Engineer: The target is a DUF1320 domain-containing protein from Alphaproteobacteria.

Target sequence: MPHYATLDDLVLAAGQEEINQIADRDGSGAPDPEAVEAALTRADSIINGYVAGRYALPLAEVPALVRTWAVAIARYSLHRYDLDKESRPRVDYEDAMRDLRDLAAGKVTLPIADGSQPAQAGGGTVMAAHPRRPRFSPEGWLR

Starting minibinder: SAMEERLEQLYSNFYSNYLAERDYAIEAYEEGDEDALDDFLDWLEEFLEIFAESYQAIVEEFQ

Structure prediction before any mutation:
Amino acid sequence: MPHYATLDDLVLAAGQEEINQIADRDGSGAPDPEAVEAALTRADSIINGYVAGRYALPLAEVPALVRTWAVAIARYSLHRYDLDKESRPRVDYEDAMRDLRDLAAGKVTLPIADGSQPAQAGGGTVMAAHPRRPRFSPEGWLR
Amino acid sequence: SAMEERLEQLYSNFYSNYLAERDYAIEAYEEGDEDALDDFLDWLEEFLEIFAESYQAIVEEFQ
């Protein structure tokens, strides 16, 4: 199952030394394959969640921007939230999430090679479809 | 119907995201990230809005 990004993409973006350090789980100095797999899987899931209302999944062709988002998210995940707000991995993660939020809101579009128009989601239709999820209430999960 | 299939896929994707992010946040909290659960809840509030917008977008597509 190909991810949006690969370990090589992470290494290209962050450098081998960083990836060896943040993905090491047994002290060997090498990336743990299961940790990398989990981070890439989480990145795919987040991206799919944000684009699903505007684009049919799976994407017919994956733009380079999507790979950039996946790299940023997976890199951040491997740091395990132990990052200064001004660090490059944190900034890149927040930039990716901002792009994803803008895409979900219809403010930006993917440069999809299949020539698709941006999705015309919600063009004048009432936002009546708020999910009925009492069991997903944030208040219920902090207790 | 085709619309119902899209909405079921949207819900399934949303629920899978919720479970994955919840489990990630619990693990981070247990490993010492004191903000993990609050950050998860902030994300979830935003993601619920995105689900609602995505639901609307699909309904609009099939009108």

Analyst: All structures and binding effects here are computed predictions, not experimental measurements.

Engineer: True or false: swapping Tyr15→Val/Glu60→Met in the binder strengthens binding.

Analyst: False; predicted binding is essentially unchanged, so the starting design remains the parent. Neither original residue has a steady target contact, nor does Val15, and Met60 only grazes target Val126. The pose shifts, and binder Asn13 leaves target Asn48.

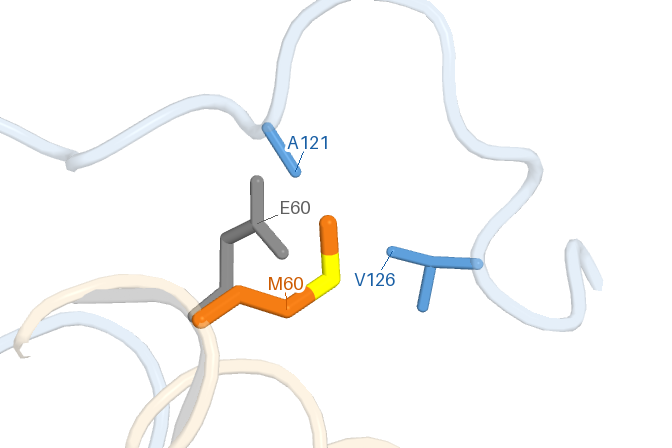
Glu60→Met near target Ala121 and Val126, with the old side chain gray, the new one orange and target residues blue. Dashes in these pictures mark polar contacts in a single prediction; only those that persist from model to model count as bonds in the text.

Engineer: Does Phe14→Ser reduce the binder's affinity?

Analyst: No, it raises predicted affinity greatly, and this design becomes the parent. Phe14 has no steady contact, and Ser14 only brushes target Gly49 and Trp141. However, binder Tyr11, Tyr15 and Asn17 gain packing against target Phe136, Trp141 and Gly49, respectively, although a hydrogen bond to target Ser45 and packing against target Arg101 are lost. Removing the bulky ring plausibly lets the neighbouring residues settle closer.

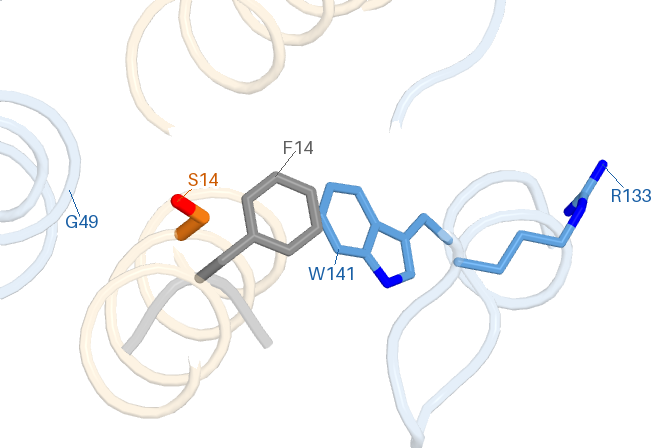
Phe14→Ser with target Gly49, Arg133 and Trp141.

Engineer: Summarise what Ala20→Gln/Ser54→Thr does to binding.

Analyst: Sharply reduced binding is predicted, so the parent stays. Light contacts become closer ones, Gln20 with target Arg42 and Ser45, and Thr54 with target Gly53. But binder Arg6 loses target Ala52 and Ala56, and binder Leu10 also loses that Ala52. Added bulk at either site may lever the start of the first helix away.

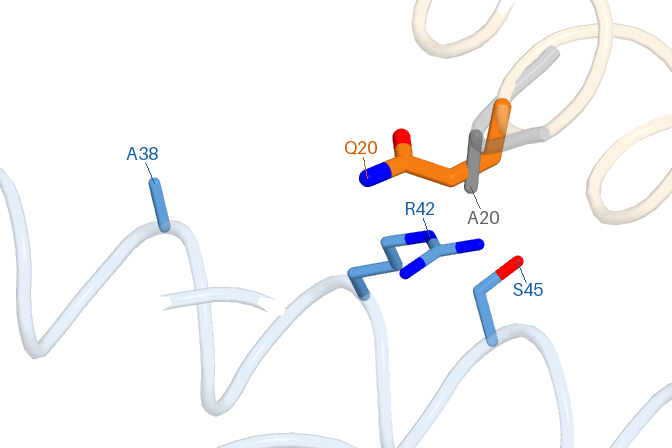
Ala20→Gln with target Ala38, Arg42 and Ser45.

Engineer: Tyr55→His: keep or toss, binding-wise?

Analyst: Either; predicted binding is unaffected, and the parent retains tyrosine. Tyr55 rests against target Met127, whereas histidine finds no steady partner, suggesting that this contact adds little.

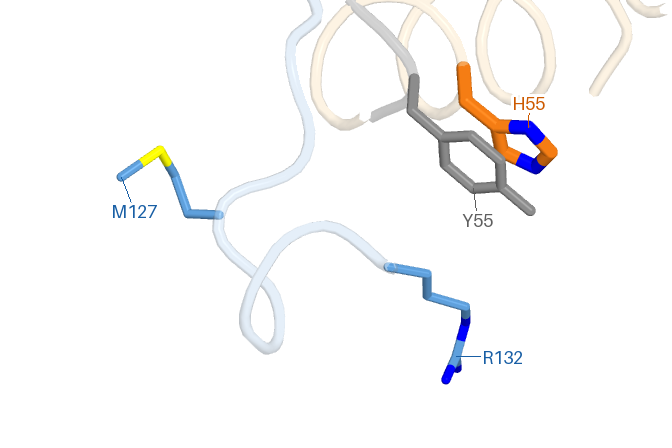
Tyr55→His with target Met127 and Arg132.

Engineer: True or false: Glu21→Met/Ala28→Met strengthens binding.

Analyst: True, predicted binding improves, and both swaps carry forward. Met21 lies against target Ile46 as glutamate does, but a nonpolar chain should suit that hydrophobic partner better than a charged one. Ala28 scarcely reaches target Tyr81, while Met28 packs against both it and target Arg80. Either swap could account for the gain.

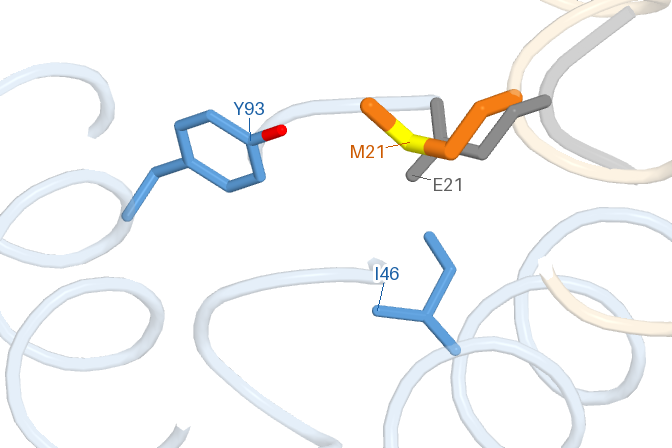
Glu21→Met with target Ile46 and Tyr93.

Engineer: Does Val59→Trp/Glu60→Ile reduce affinity?

Analyst: No, predicted affinity stays about level, and the parent stands. Neither residue at position 59 engages the target steadily. Ile60 gives up glutamate's faint contacts with target Gly122, Gly123 and Thr125, and binder Asp33 leaves target Tyr81, at no evident cost.

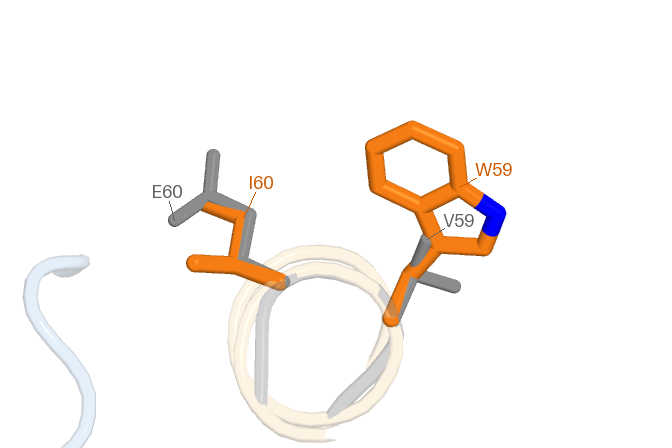
Val59→Trp/Glu60→Ile, with no target residue close enough to draw.

Engineer: What is the binding consequence of Asn17→Met/Gly32→Val?

Analyst: Greatly reduced binding is predicted, and neither swap is kept. In the parent, Asn17 nestles against target Ile46 and Gly49, while the backbone of Gly32, in the binder's loop, hydrogen-bonds to target Tyr81. The variant cannot be placed reliably, so its contacts are unknown. Methionine may crowd a tight site, or valine may strain a turn that needs glycine's flexibility.

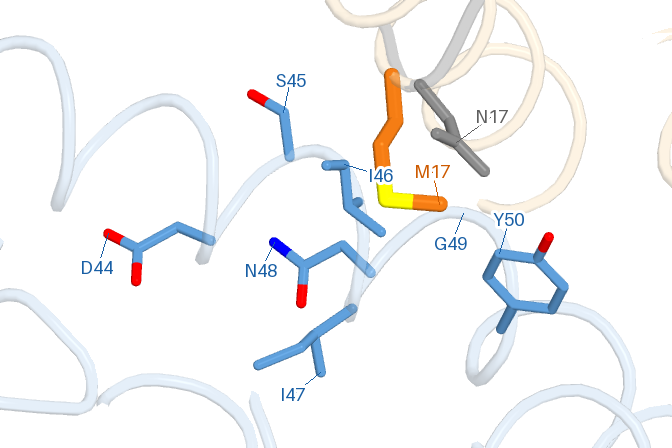
Asn17→Met overlaid on the parent's pose, with target residues Asp44 through Tyr50.

Engineer: Met21→Val/Glu60→Gln: keep or toss?

Analyst: Toss; predicted binding is far worse. Val21 still meets target Ile46, Gln60 loses only glancing contacts, and binder Glu46 even gains packing against target Arg101, so the contacts don't explain the drop. Other swaps at 60 are tolerated, which casts suspicion on valine, a short, branched residue less suited to helices than methionine or glutamate.

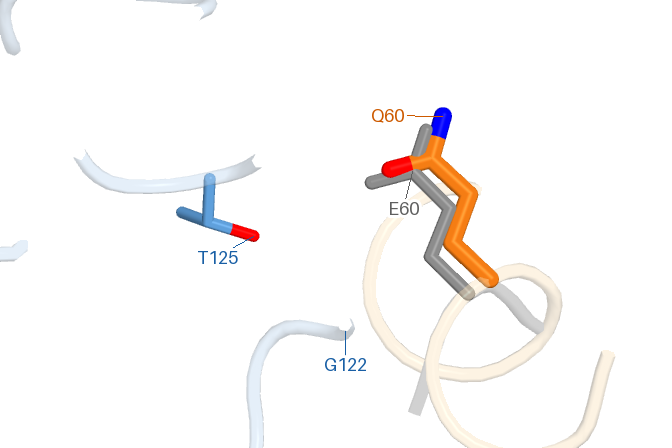
Glu60→Gln with target Gly122 and Thr125.

Engineer: True or false: Ala52→Gln/Glu61→His strengthens binding.

Analyst: False; modelled binding hardly moves, and the parent stays. Binder position 52 trades a faint contact with target Pro134 for equally faint ones with target Arg133 and Glu139. Position 61 has no steady partner in either design.

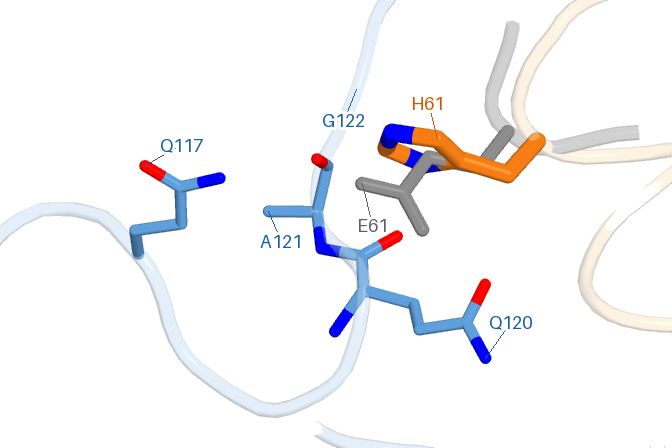
Glu61→His with target Gln117, Gln120, Ala121 and Gly122.

Engineer: Does Phe47→Ile reduce affinity?

Analyst: Yes, it reduces predicted affinity, so phenylalanine stays. Its ring, on the binder's second helix, covers target Gly49 and Tyr50, while isoleucine reaches only the tyrosine. New packing between binder Glu46 and target Arg101 does not compensate. A broad aromatic face probably fits better over the backbone that glycine leaves exposed.

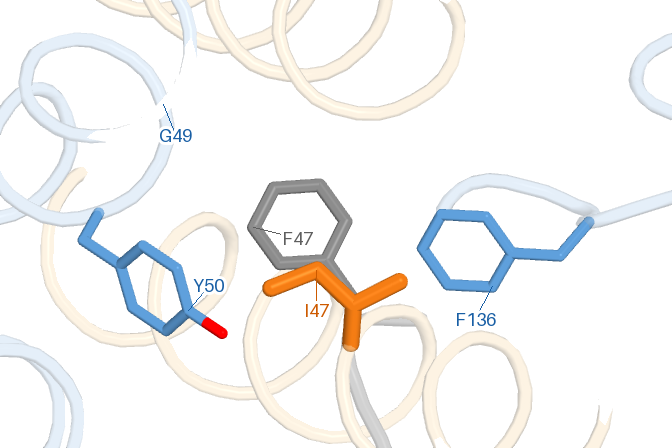
Phe47→Ile with target Gly49, Tyr50 and Phe136.

Engineer: Summarise the effect of Asn13→Ala/Tyr24→Trp.

Analyst: Enhanced binding is predicted, making this the new parent. Trp24 keeps tyrosine's contacts with target Arg42, Tyr76 and Ser77 and adds target Ile46 and Tyr93. Ala13 retains target Asn48 but lets go of target Ala52. Binder Met28 loses target Arg80, and binder Glu46 loses its salt bridge to target Arg101. The larger ring's wider coverage may outweigh these losses, though alanine's preference for helices could also help.

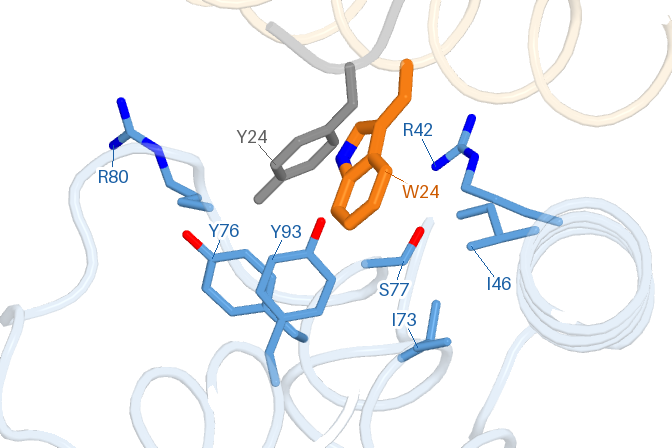
Tyr24→Trp with target Arg42, Ile46, Tyr76, Ser77 and Tyr93.

Engineer: Glu27→Lys: keep or toss?

Analyst: Either; computed binding is about the same, and glutamate stays. Its salt bridge with target Arg42 gives way to a hydrogen bond from lysine to the backbone of target Ser77. Binder Glu31 also gains hydrogen bonds with target Arg80 and Tyr81, so gains and losses may cancel.

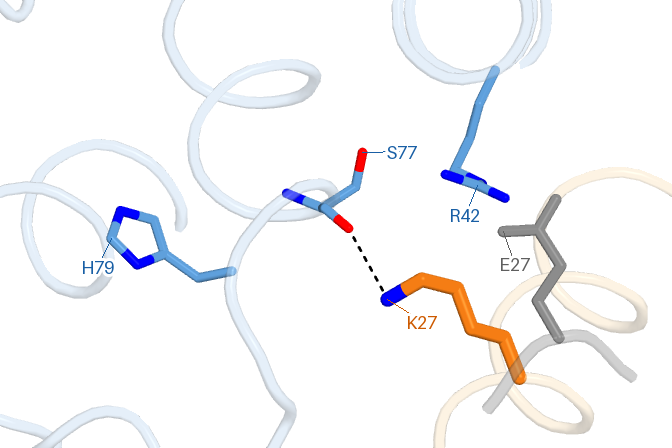
Glu27→Lys with target Arg42, Ser77 and His79.

Engineer: True or false: Phe47→Trp/Ile50→Met strengthens binding.

Analyst: False; predicted binding is essentially unchanged, and the parent holds. Trp47 covers target Gly49 and Tyr50 just as phenylalanine does, consistent with an aromatic preference. Met50 keeps isoleucine's contact with target Tyr50 and adds target Arg101 and Ala104, while binder Phe51 gains target Phe136. Perhaps offsetting this, binder Asn17 and Ile58 lose target Gly49 and Gly53, respectively.

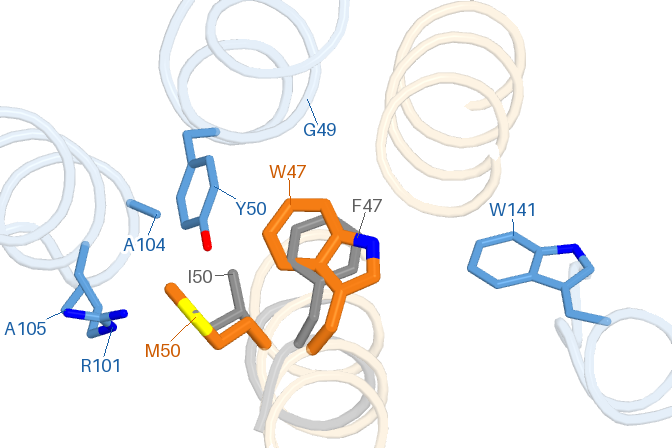
Phe47→Trp/Ile50→Met with target Gly49, Tyr50, Arg101 and Ala104.

Engineer: Does Ala57→Gln reduce affinity?

Analyst: No, it leaves expected affinity as is, and alanine remains. Glutamine lies against Arg54 in a target loop, which alanine only skims, but the closer contact brings no apparent benefit.

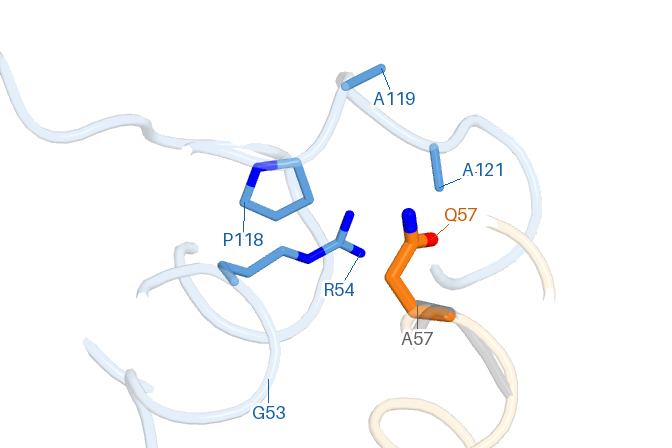
Ala57→Gln with target Gly53, Arg54 and Ala119.

Engineer: Summarise the binding consequence of Glu45→Asp/Leu48→Thr.

Analyst: Unaltered binding is predicted, so the parent stays. Binder position 45 has no steady contact either way, while Thr48, unlike leucine, meets target Phe136. Binder Glu31 gains target Arg80, and binder Glu46 recovers its salt bridge with target Arg101. The contacts don't reveal why these additions fail to help.

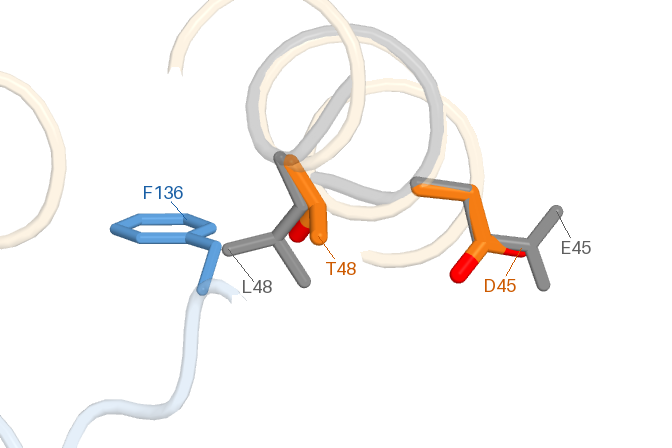
Glu45→Asp/Leu48→Thr with target Phe136.

Engineer: Ala57→His: keep or toss?

Analyst: Either; modelled binding is unaffected, and alanine again remains. Histidine turns a slight touch on target Arg54 into packing and a hydrogen bond. That bond may merely replace one the arginine would make with water.

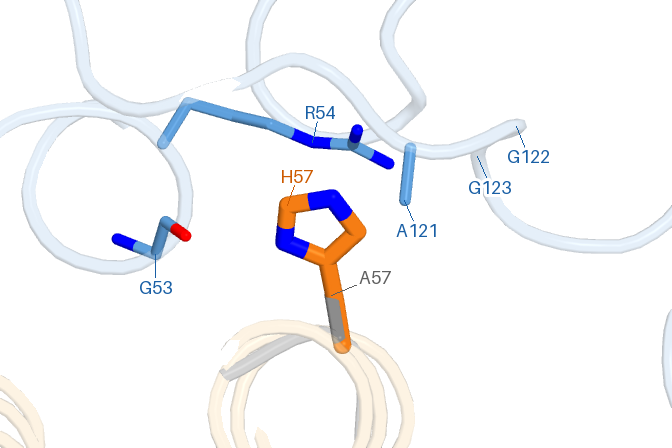
Ala57→His with target Gly53, Arg54 and Ala121.

Engineer: True or false: Glu45→Asp/Glu61→Leu strengthens binding.

Analyst: False; predicted binding is much the same, and neither swap carries forward. Position 45 still lacks a steady partner, and position 61 moves from target Gln120 to target Gln117. Binder Glu31 and Phe51 gain target Arg80 and Phe136, respectively, without a clear payoff.

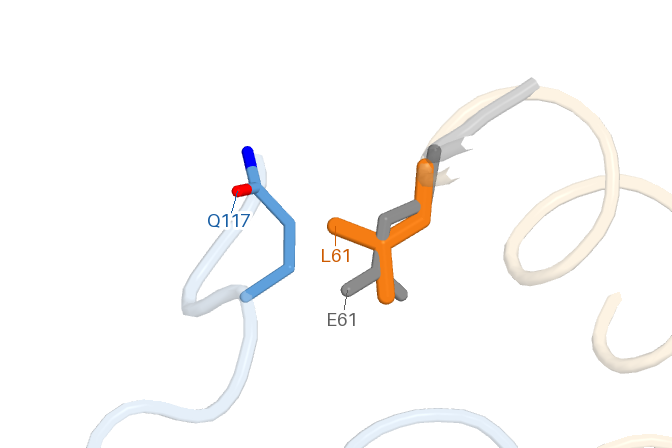
Glu61→Leu with target Gln117.

Engineer: Which design is best overall?

Analyst: The one carrying Asn13→Ala/Phe14→Ser/Glu21→Met/Tyr24→Trp/Ala28→Met. It is predicted to bind far better than the start, with a confidently modelled interface.

Its sequence: SAMEERLEQLYSASYSNYLAMRDWAIEMYEEGDEDALDDFLDWLEEFLEIFAESYQAIVEEFQ

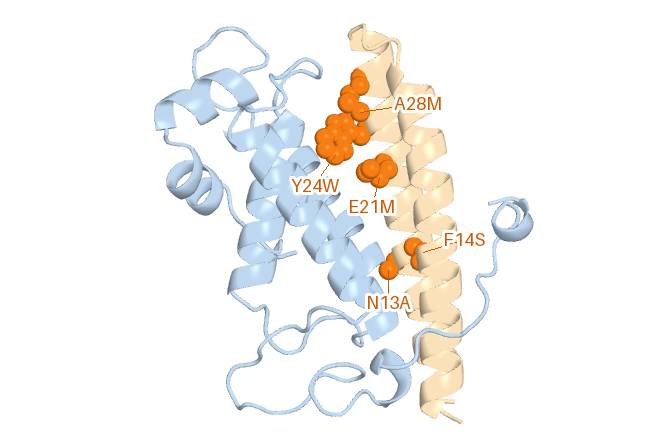
The final complex, with the target pale blue, the binder pale orange and side chains that differ from the start as orange spheres.

Engineer: What does this target want from a binder?

Analyst: The predictions favor a first helix that is compact near target Gly49 and bulkier farther along. Small Ser14 in place of phenylalanine is the clearest gain. Met21 offers a long nonpolar chain to target Ile46, Trp24 a broad ring to the patch around target Arg42, Tyr76 and Tyr93, and Met28 reach toward target Tyr81, though these and Ala13 are supported only in pairs.

On the second helix, they favor an aromatic at 47 over target Gly49 and Tyr50, with binder Trp43 hydrogen-bonding to that tyrosine and binder Ile50 resting against it. Swaps at binder positions 55, 57 and 61 make little difference, even when they add contacts.

They disfavor isoleucine at 47, and strongly disfavor the pairs that enlarge Ala20 and Ser54, replace Asn17 and loop Gly32, or combine Val21 with Gln60. Extra bulk appears useful only where the target has room for it.